# An antibody Fv against a yeast BolA-like protein

The binder covered a face of β-strands and the adjoining loops on a BolA-like protein from Saccharomycetaceae, a surface where aliphatic side chains mingled with polar ones. All structures and effects on binding described here were inferred by computation, not observed.

Target: MILPLRWPVQRAATRFVRAGLRLYSVTAEESMIHEKLSKALQPKRLQVVDISGGCGSMFAIEVSSEKFKGLSIVKQHKLVNEILKDDIPRWHGLQLRTKAE

Starting Fv: VH: EVQLVESGGGLVQPGGSLRLSCAASGFTFKEFIMHWVRQAPGKGLEWVAVIIIKVNIPAYADSVKGRFTISADTSKNTAYLQMNSLRAEDTAVYYCARGRGRNSTIIGYWGQGTLVTVSS VL: DIQMTQSPSSLSASVGDRVTITCRASQDISNKLAWYQQKPGKAPKLLIYSASSLQSGVPSRFSGSGSGTDFTLTISSLQPEDFATYYCQQHYNFPFTFGQGTKVEIK

Folding the sequences together gives this model.
Amino acid sequence: MILPLRWPVQRAATRFVRAGLRLYSVTAEESMIHEKLSKALQPKRLQVVDISGGCGSMFAIEVSSEKFKGLSIVKQHKLVNEILKDDIPRWHGLQLRTKAE
Amino acid sequence: EVQLVESGGGLVQPGGSLRLSCAASGFTFKEFIMHWVRQAPGKGLEWVAVIIIKVNIPAYADSVKGRFTISADTSKNTAYLQMNSLRAEDTAVYYCARGRGRNSTIIGYWGQGTLVTVSS
Amino acid sequence: DIQMTQSPSSLSASVGDRVTITCRASQDISNKLAWYQQKPGKAPKLLIYSASSLQSGVPSRFSGSGSGTDFTLTISSLQPEDFATYYCQQHYNFPFTFGQGTKVEIK
């Protein structure tokens, strides 16, 4: 994988683009939740978004995992809630999308 | 400058369908959260739906769940509200709205609105 | 669902008056409350978010206070352009419900 280097801000018909793409999360709590779910579910797809604008009070999470195979949607959500049981009480809301893959 | 332009309103019979569009410009569309809010004539504001575009996750008010679908097309910088099984009580001006900042559900900017009239 | 109740439903006031509008939530919503102004035939406009944070471009005569369940919007010296309907909205959790509105009319 090629990691692009940072460039100064300038715009002269460029094209450009060379920024390092690093993580799917941008806040410390997004990163911690992402790591916790990654370890527990080995997901094929995972995105964790603080939808309170960085306040840490509402989250939207998309996760797909083979560990969801054979589970109803309700049971898939219960599994995520159990993994996040020490985190969810700090949140005012959670929007969750799970998929067996 | 943030601009939101709704279109697709009109007159429709009960049980009919209509698709509203919200053309967005002046910001990085996929980094924001889009809402639909409606206002029946002479009445207050009612929140209808939201889409968290980055993860493509919608949420709805109970009054429209199962009948309305919010979506977004990042290639066109446009949010949509597909309204099915329309009822007289769905008559309203429909506003699209954007979060005030990236990944924020706090509504900060509003379009001009488009009128939907559901009448026999 | 969190119900938002505004008081009063309408009021009449003169230019220069101090105007106070209240909003009560059916449960604790922390500071997660916004205030909007709407003039006839226009879209709403954000005034205050997070109970007391003034949106950019909004005159400083507007202020918000409160936390928990009880919130207040204050206009310190009413101007002719402030005659409008005002709505509170909680941004604490889905669905993001509005109060029923308070109409401010000129006397």

Numbering runs sequentially along each chain, not by an antibody scheme. Binder residues carry VH or VL, and unprefixed residues are the target's.

## CDR-L3, CDR-H3 and the target's loops

The starting Fv served as the current lead when VH p.Val55Leu was combined with VL p.Tyr92Phe and p.Asn93Ser. VH Val55 had packed on Gln47 and Glu62, its backbone hydrogen-bonded to Arg97. Both VL residues had rested on His92, with VL Asn93 also bonding to its backbone. In the model, these substitutions seemed strongly unfavorable to binding. No reliable pose emerged, leaving the cause unresolved.

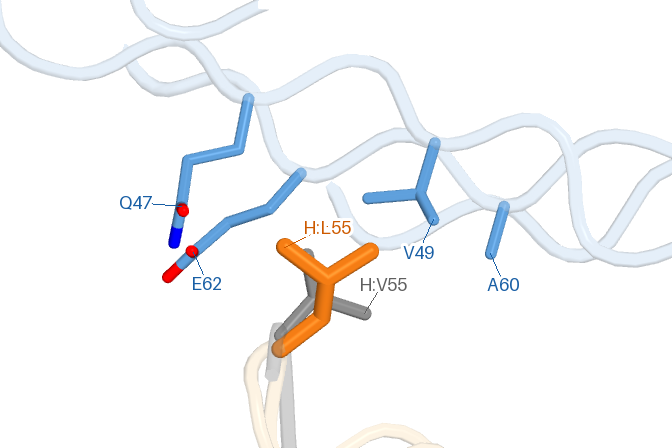
VH p.Val55Leu laid onto the earlier pose near Gln47, Val49, Ala60 and Glu62, with the old side chain gray, the new one orange and target residues blue. These views use one predicted model apiece and draw its polar contacts as dashes; the text counts only contacts that most of the models share.

Another design paired VH p.Asn103Arg and p.Thr105Asn with VL p.Asn93Gly, beside His92. VH Asn103 had packed on Val49 and bonded backbone to backbone with Gly53, while VH Thr105 had hydrogen-bonded to the Ile51 backbone and packed on Ile51 and Met58. With these adopted, the binder was predicted to bind more loosely. VH Arg103 added a salt bridge to Glu30 and a bond to the Ser25 backbone, but VH Asn105 kept only the hydrogen bonds, and VL Gly93 left His92. Lost packing may have outweighed the polar gains.

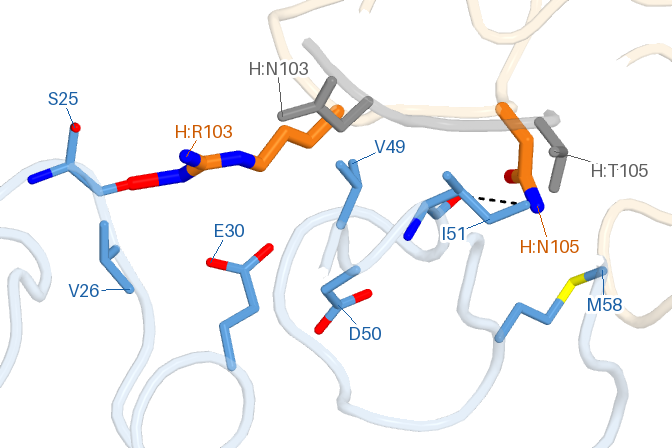
VH p.Asn103Arg and p.Thr105Asn with Ser25, Glu30, Val49, Ile51 and Met58.

VH p.Asn103Arg, over Val49, was then combined with VL p.Asn93Asp, at the His92 contact. Against the current lead, computed binding was inferior. The Glu30 salt bridge formed again and VL Tyr92 gained a hydrogen bond to His92, but VL Asp93 only grazed that loop. An exposed salt bridge often repays little of its desolvation cost, which may have applied here.

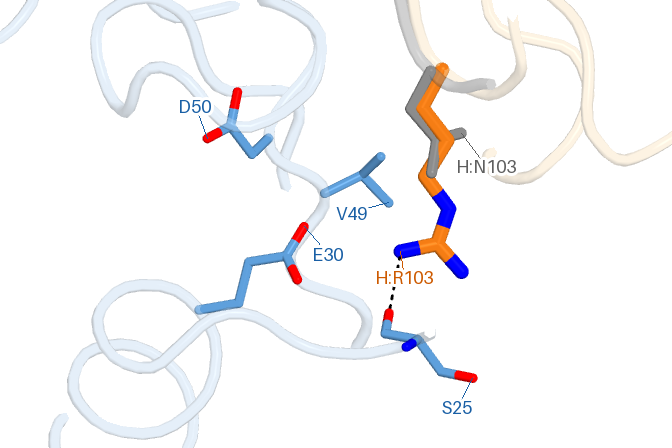
VH p.Asn103Arg with Ser25, Glu30 and Val49.

VH p.Glu31Val changed a residue with no steady contact, alongside VL p.Asn93Arg at His92 and VL p.Phe94Leu, where the ring had packed on Ile51 and Gln95. When these were modeled, the complex was stabilized, and this design became the current lead. VH Val31 made no steady contact either, VL Arg93 brushed Met58 and His92, and VL Leu94 kept Gln95, while VH Ile57 gained packing on Leu96. The contacts offered no clear explanation, though the more positive charge or a slight resettling may have helped.

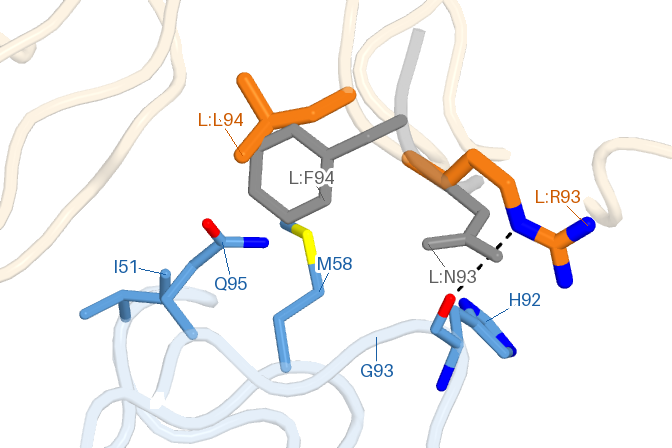
VL p.Asn93Arg and p.Phe94Leu with Ile51, Met58, His92 and Gln95.

Next came VH p.Lys30Ser, at a position without steady contact, and VL p.Arg93Gly, which removed the side chain brushing Met58 and His92. This variant seemed, by prediction, to bind less strongly than the current lead. VH Ile57 gained packing on Ala60, but VL Gly93 and VL Lys32 both lost touch with His92. A more flexible CDR-L3 may have supported that histidine poorly.

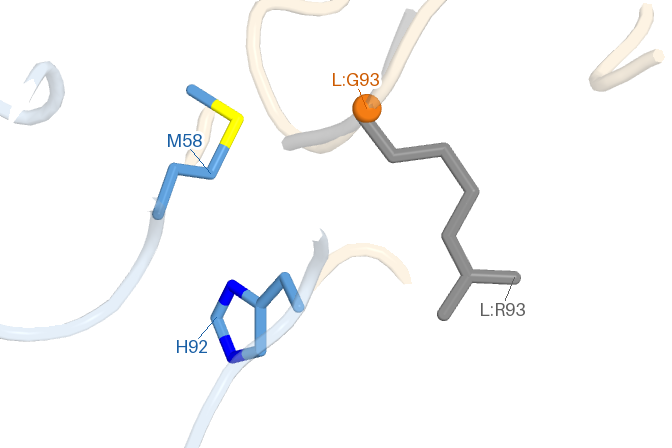
VL p.Arg93Gly with Met58 and His92.

VH p.Ser104Leu enlarged a residue that had just grazed Ile51 and Gly53, and VL p.Arg93Asn restored the original neighbor of His92. Predicted binding fell sharply, with no dependable pose. Since asparagine had been compatible with the starting pose, crowding by VH Leu104 was the likelier cause.

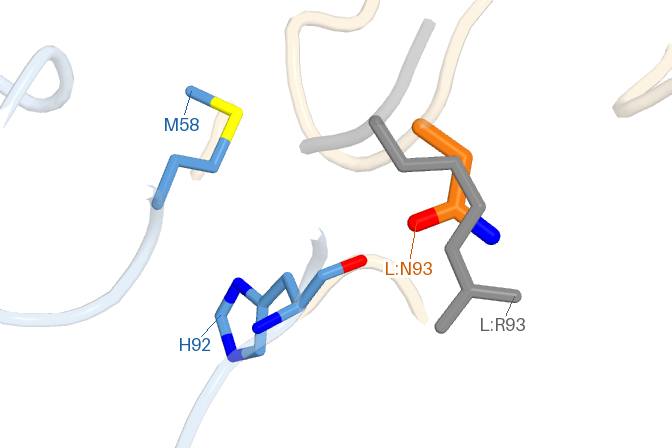
VL p.Arg93Asn laid onto the earlier pose near Met58 and His92.

VH p.Ser104Arg, at the same spot, came with VH p.Thr28Gly, which had no steady contact to alter, and VL p.His91Tyr, where the histidine had skimmed Met58. The combination appeared highly unfavorable to modeled binding, and the Fv could not be placed with confidence. Both bulky replacements of VH Ser104 had now fared badly, suggesting limited room, although neither was tested alone.

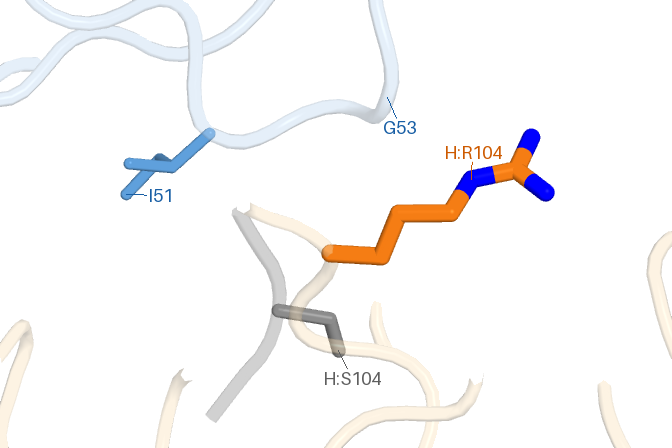
VH p.Ser104Arg with Ile51 and Gly53.

## CDR-H2 and the face of the sheet

VH p.Ile52Thr and p.Asn56Glu were joined by VL p.Leu94Asn. VH Ile52 had packed on Ile51, Ala60 and Gln95, VH Asn56 had lightly touched Arg97, and VL Leu94 had leaned on Gln95. Once these were in place, the binder was expected to hold the target more loosely. VH Thr52 kept Ala60 and hydrogen-bonded to Gln95 but lost Ile51, and VL Asn94 scarcely reached Gln95. VH Glu56 bonded to Arg97 through its backbone, without a salt bridge. Polar groups apparently made poor substitutes for nonpolar cover here.

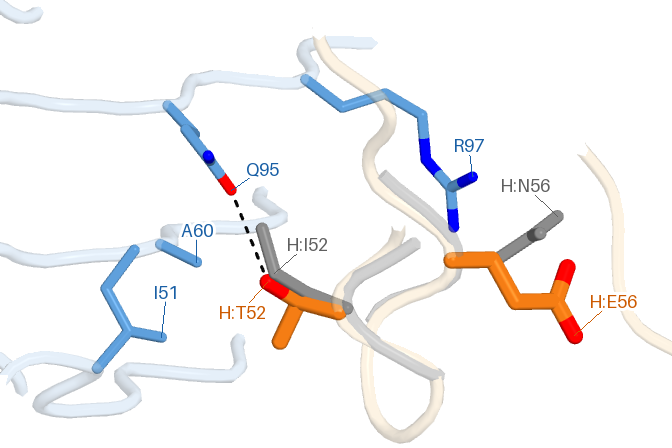
VH p.Ile52Thr and p.Asn56Glu with Ile51, Ala60, Gln95 and Arg97.

The same VH positions, over Ile51 and beside Arg97, received p.Ile52Leu and p.Asn56Tyr, while VL p.Tyr92Ser removed the ring lying on His92. Set against the current lead, predicted binding was far inferior, and no credible pose was found. Leucine's different branching, the added bulk or the missing ring could each have been responsible.

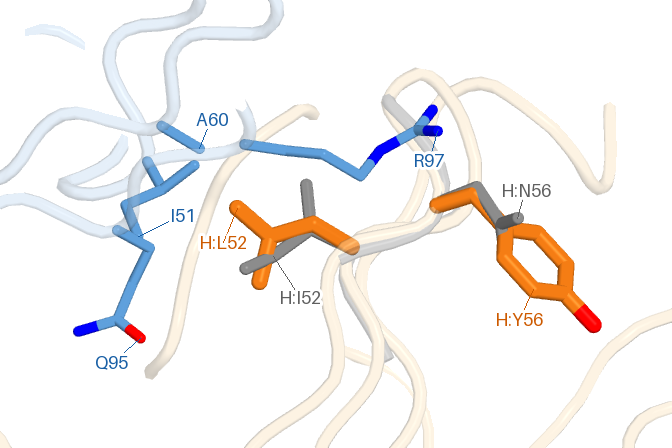
VH p.Ile52Leu and p.Asn56Tyr laid onto the earlier pose near Ile51, Ala60, Gln95 and Arg97.

VH p.Pro58Asp replaced a proline at the fringe of Gln95, and VH p.Asn103His changed the residue touching Val49 and Gly53. The modeled complex was greatly destabilized. VH His103 preserved both interactions and VH Asp58 made no steady contact, so the contacts explained little. The proline may have been holding CDR-H2 in shape.

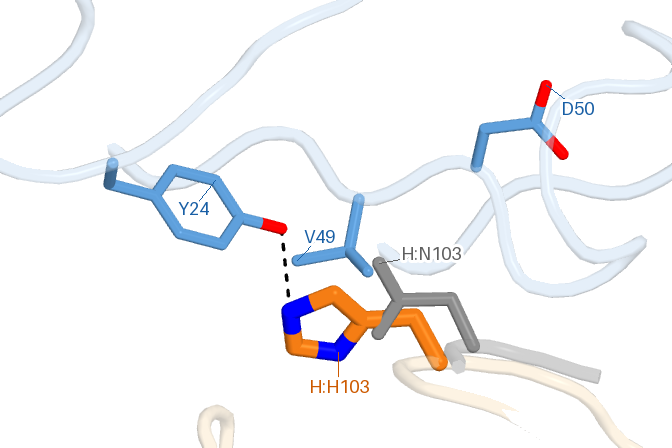
VH p.Asn103His with Tyr24, Val49 and Asp50.

In VH, p.Lys54Arg, p.Asn56Tyr and p.Arg102Ser came together. VH Lys54 had packed on Val49 and bonded through its backbone to Gln47, VH Asn56 had grazed Arg97, and VH Arg102 had lain on Tyr24. The variant was predicted to bind much less strongly than the current lead. As with the earlier design carrying VH Tyr56, there was no trustworthy pose, though losing the Tyr24 contact could also have mattered.

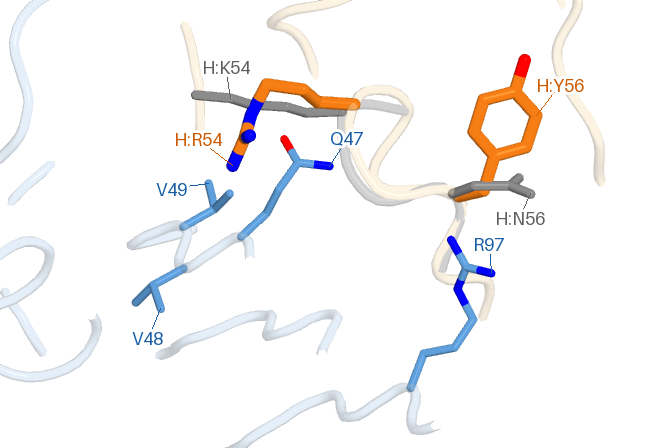
VH p.Lys54Arg and p.Asn56Tyr laid onto the earlier pose near Gln47, Val49 and Arg97.

VH p.Lys54Gln, at the Gln47 and Val49 contact, was paired with VL p.Phe96Leu, whose ring had packed on Met58. Computed binding went up, making this the current lead. VH Gln54 kept the lysine's contacts without its charge. VL Leu96 had no steady partner, but VH Thr105 regained packing on Met58 and the VL Tyr92 backbone bonded to His92, while VH Asn103 lost its Gly53 bond. The smaller leucine may have let neighboring loops settle, although the two substitutions were not separated.

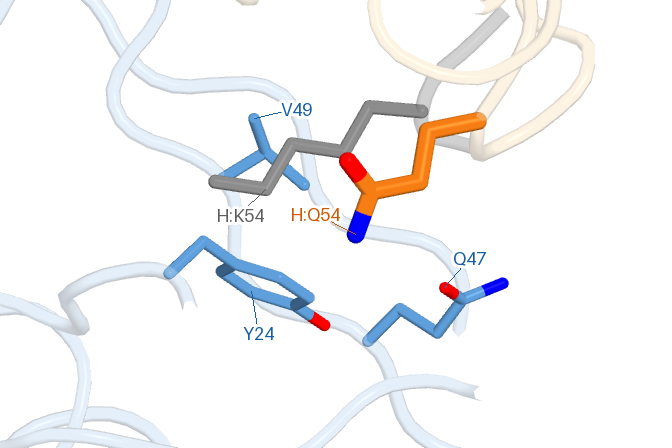
VH p.Lys54Gln with Tyr24, Gln47 and Val49.

## Around Met58 and Ile51

VL p.Arg93Asn and p.Leu96Phe restored starting residues in place of an arginine that had brushed Met58 and His92 and a leucine with no steady contact. The pair seemed unfavorable to predicted binding. Yet VL Asn93 recovered its bond to the His92 backbone, and VL Phe96 its packing on Met58. Those contacts did not account for the result, and presumably carried some cost in fit or desolvation.

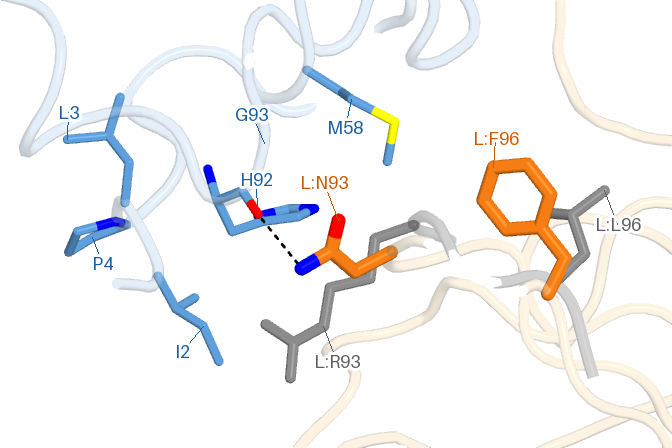
VL p.Arg93Asn and p.Leu96Phe with Met58, His92 and Gly93.

VH p.Ile52Asn put an amide where isoleucine had covered Ile51, Ala60 and Gln95, and VL p.Asp28Tyr changed a residue without steady contact. With both adopted, the binder was computed to bind far more loosely and had no well-defined pose. VH Asn52 was the likelier cause. Taken with the threonine and leucine designs, this suggested a site sensitive to both hydrophobicity and shape.

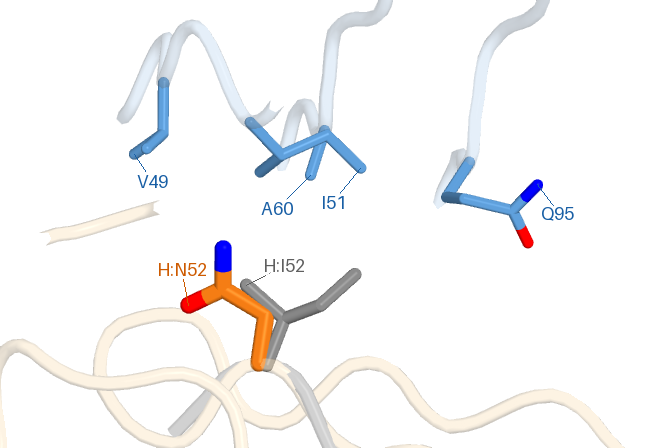
VH p.Ile52Asn laid onto the earlier pose near Val49, Ile51, Ala60 and Gln95.

In CDR-H1, VH p.Lys30Leu replaced a lysine lacking steady contact, and VH p.Ile33Leu altered a residue packed on Ile51. Predicted binding was superior, and the design became the current lead. VH Leu30 reached Ala19, and VH Leu33 stayed on Ile51. VH Arg102 bonded to the Ser25 backbone and VH Asn103 recovered Gly53, while VH Thr105 and VL Tyr92 each gave up a hydrogen bond. The added nonpolar contact at the rim plausibly helped, though either leucine could have contributed.

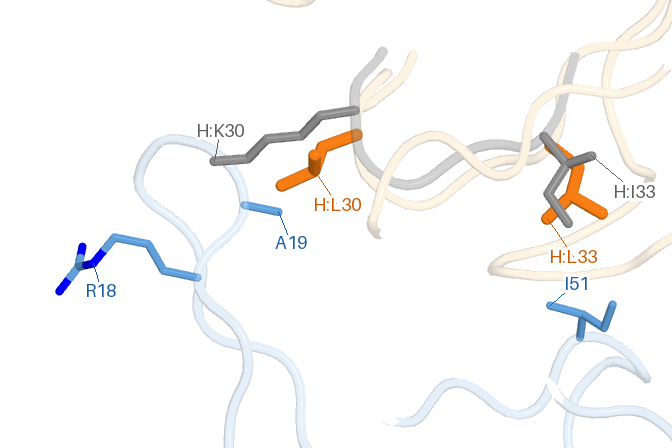
VH p.Lys30Leu and p.Ile33Leu with Arg18, Ala19 and Ile51.

VL p.Tyr92Gly and p.Leu94Val shortened the side chains resting on His92 and Gln95, respectively. When they were modeled, the complex was destabilized. Both new residues made only glancing contacts, and VH Thr105 lost its packing on Ile51. The smaller residues probably left this side of the interface underfilled.

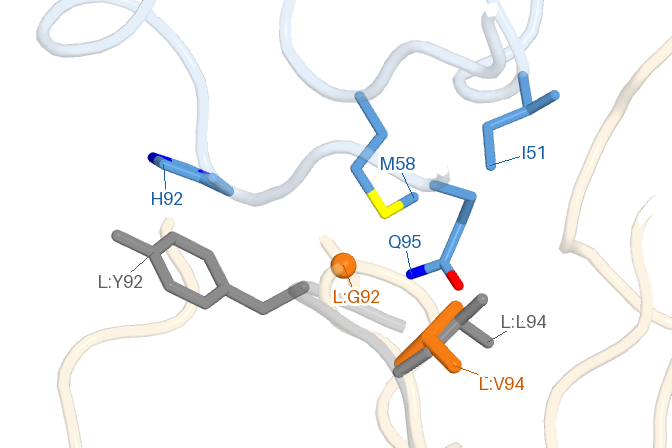
VL p.Tyr92Gly and p.Leu94Val with Ile51, Met58, His92 and Gln95.

## The flanks of Val49

VH p.Pro58Ile and p.Asn103Thr were combined with VL p.Tyr92Thr. The old residues had, in turn, grazed Gln95, engaged Val49 and Gly53, and packed on His92. In the calculation, this variant seemed to bind much less strongly than the current lead, and no convincing pose remained. Each position had also been changed in earlier designs that fell behind, so no single cause could be assigned.

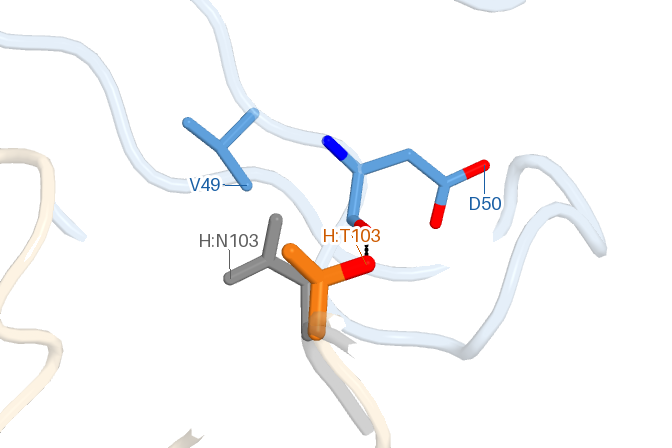
VH p.Asn103Thr with Val49 and Asp50.

Within CDR-H2, VH p.Gln54Ile, p.Val55Leu and p.Ala59Gln were made together. VH Gln54 had packed on Val17 and Val49 and bonded through its backbone to Gln47. VH Val55 had touched Gln47, Glu62 and Arg97, and VH Ala59 had skimmed Gln95. Predicted binding dropped steeply. VH Gln59 hydrogen-bonded to and packed on Gln95, and VH Leu55 packed on Gln47, Val49 and Ala60, but the backbone bonds to Gln47 and Arg97 disappeared. VH Ile57 also lost Gln95 and Leu96, and VH Arg102 lost Ser25. The reshaped loop probably no longer lay properly against the sheet.

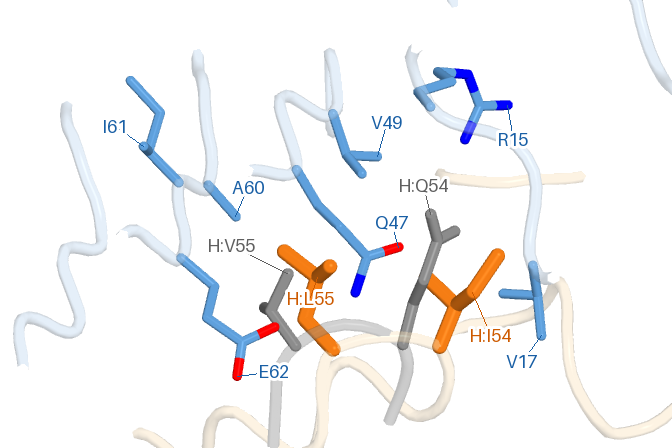
VH p.Gln54Ile and p.Val55Leu with Val17, Gln47, Val49, Ala60 and Glu62.

## The whole interface

The best design was the one that introduced VH p.Lys30Leu and p.Ile33Leu. It also carried VH p.Glu31Val and p.Lys54Gln, and VL p.Asn93Arg, p.Phe94Leu and p.Phe96Leu. Its predicted binding was far better than that of the starting Fv. In its confidently modeled interface, VH Val31 packed on Tyr24 and VL Arg93 on His92.

Final Fv: VH: EVQLVESGGGLVQPGGSLRLSCAASGFTFLVFLMHWVRQAPGKGLEWVAVIIIQVNIPAYADSVKGRFTISADTSKNTAYLQMNSLRAEDTAVYYCARGRGRNSTIIGYWGQGTLVTVSS VL: DIQMTQSPSSLSASVGDRVTITCRASQDISNKLAWYQQKPGKAPKLLIYSASSLQSGVPSRFSGSGSGTDFTLTISSLQPEDFATYYCQQHYRLPLTFGQGTKVEIK

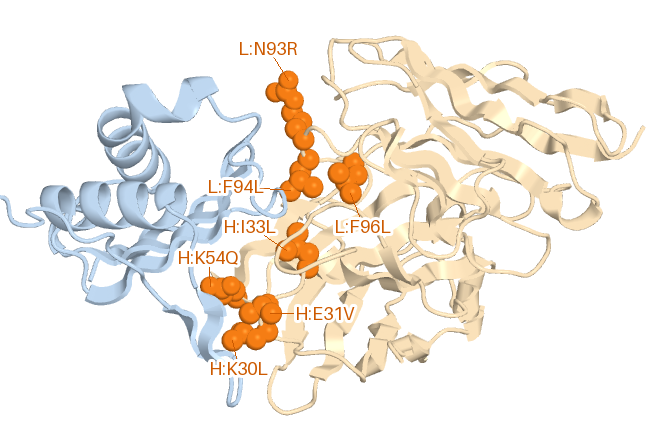
The final complex, with the target pale blue, the binder pale orange and side chains that differ from the start as orange spheres.

Because substitutions came in groups, preferences at single positions remained inferences. The predictions favored aliphatic cover over Ile51, Ala60 and the Gln95–Arg97 strand, supplied by VH Leu33, VH Ile52, VH Ile57 and VL Leu94, with nonpolar VH Leu30 and VH Val31 extending toward Ala19 and Tyr24. They favored keeping the backbone hydrogen bonds from VH Gln54 and VH Val55 to Gln47 and Arg97, and from VH Asn103 and VH Thr105 to Gly53 and Ile51, with the threonine also providing packing. His92 was best served by VL Tyr92 and VL Arg93, with leucine at nearby VL position 96.

The predictions went against designs with polar residues at VH 52, bulk at VH 56 or VH 104, leucine at VH 55, a replacement for VH Pro58, or small residues at VL 92 to 94. An added salt bridge or hydrogen bond did not rescue designs that gave up close packing elsewhere.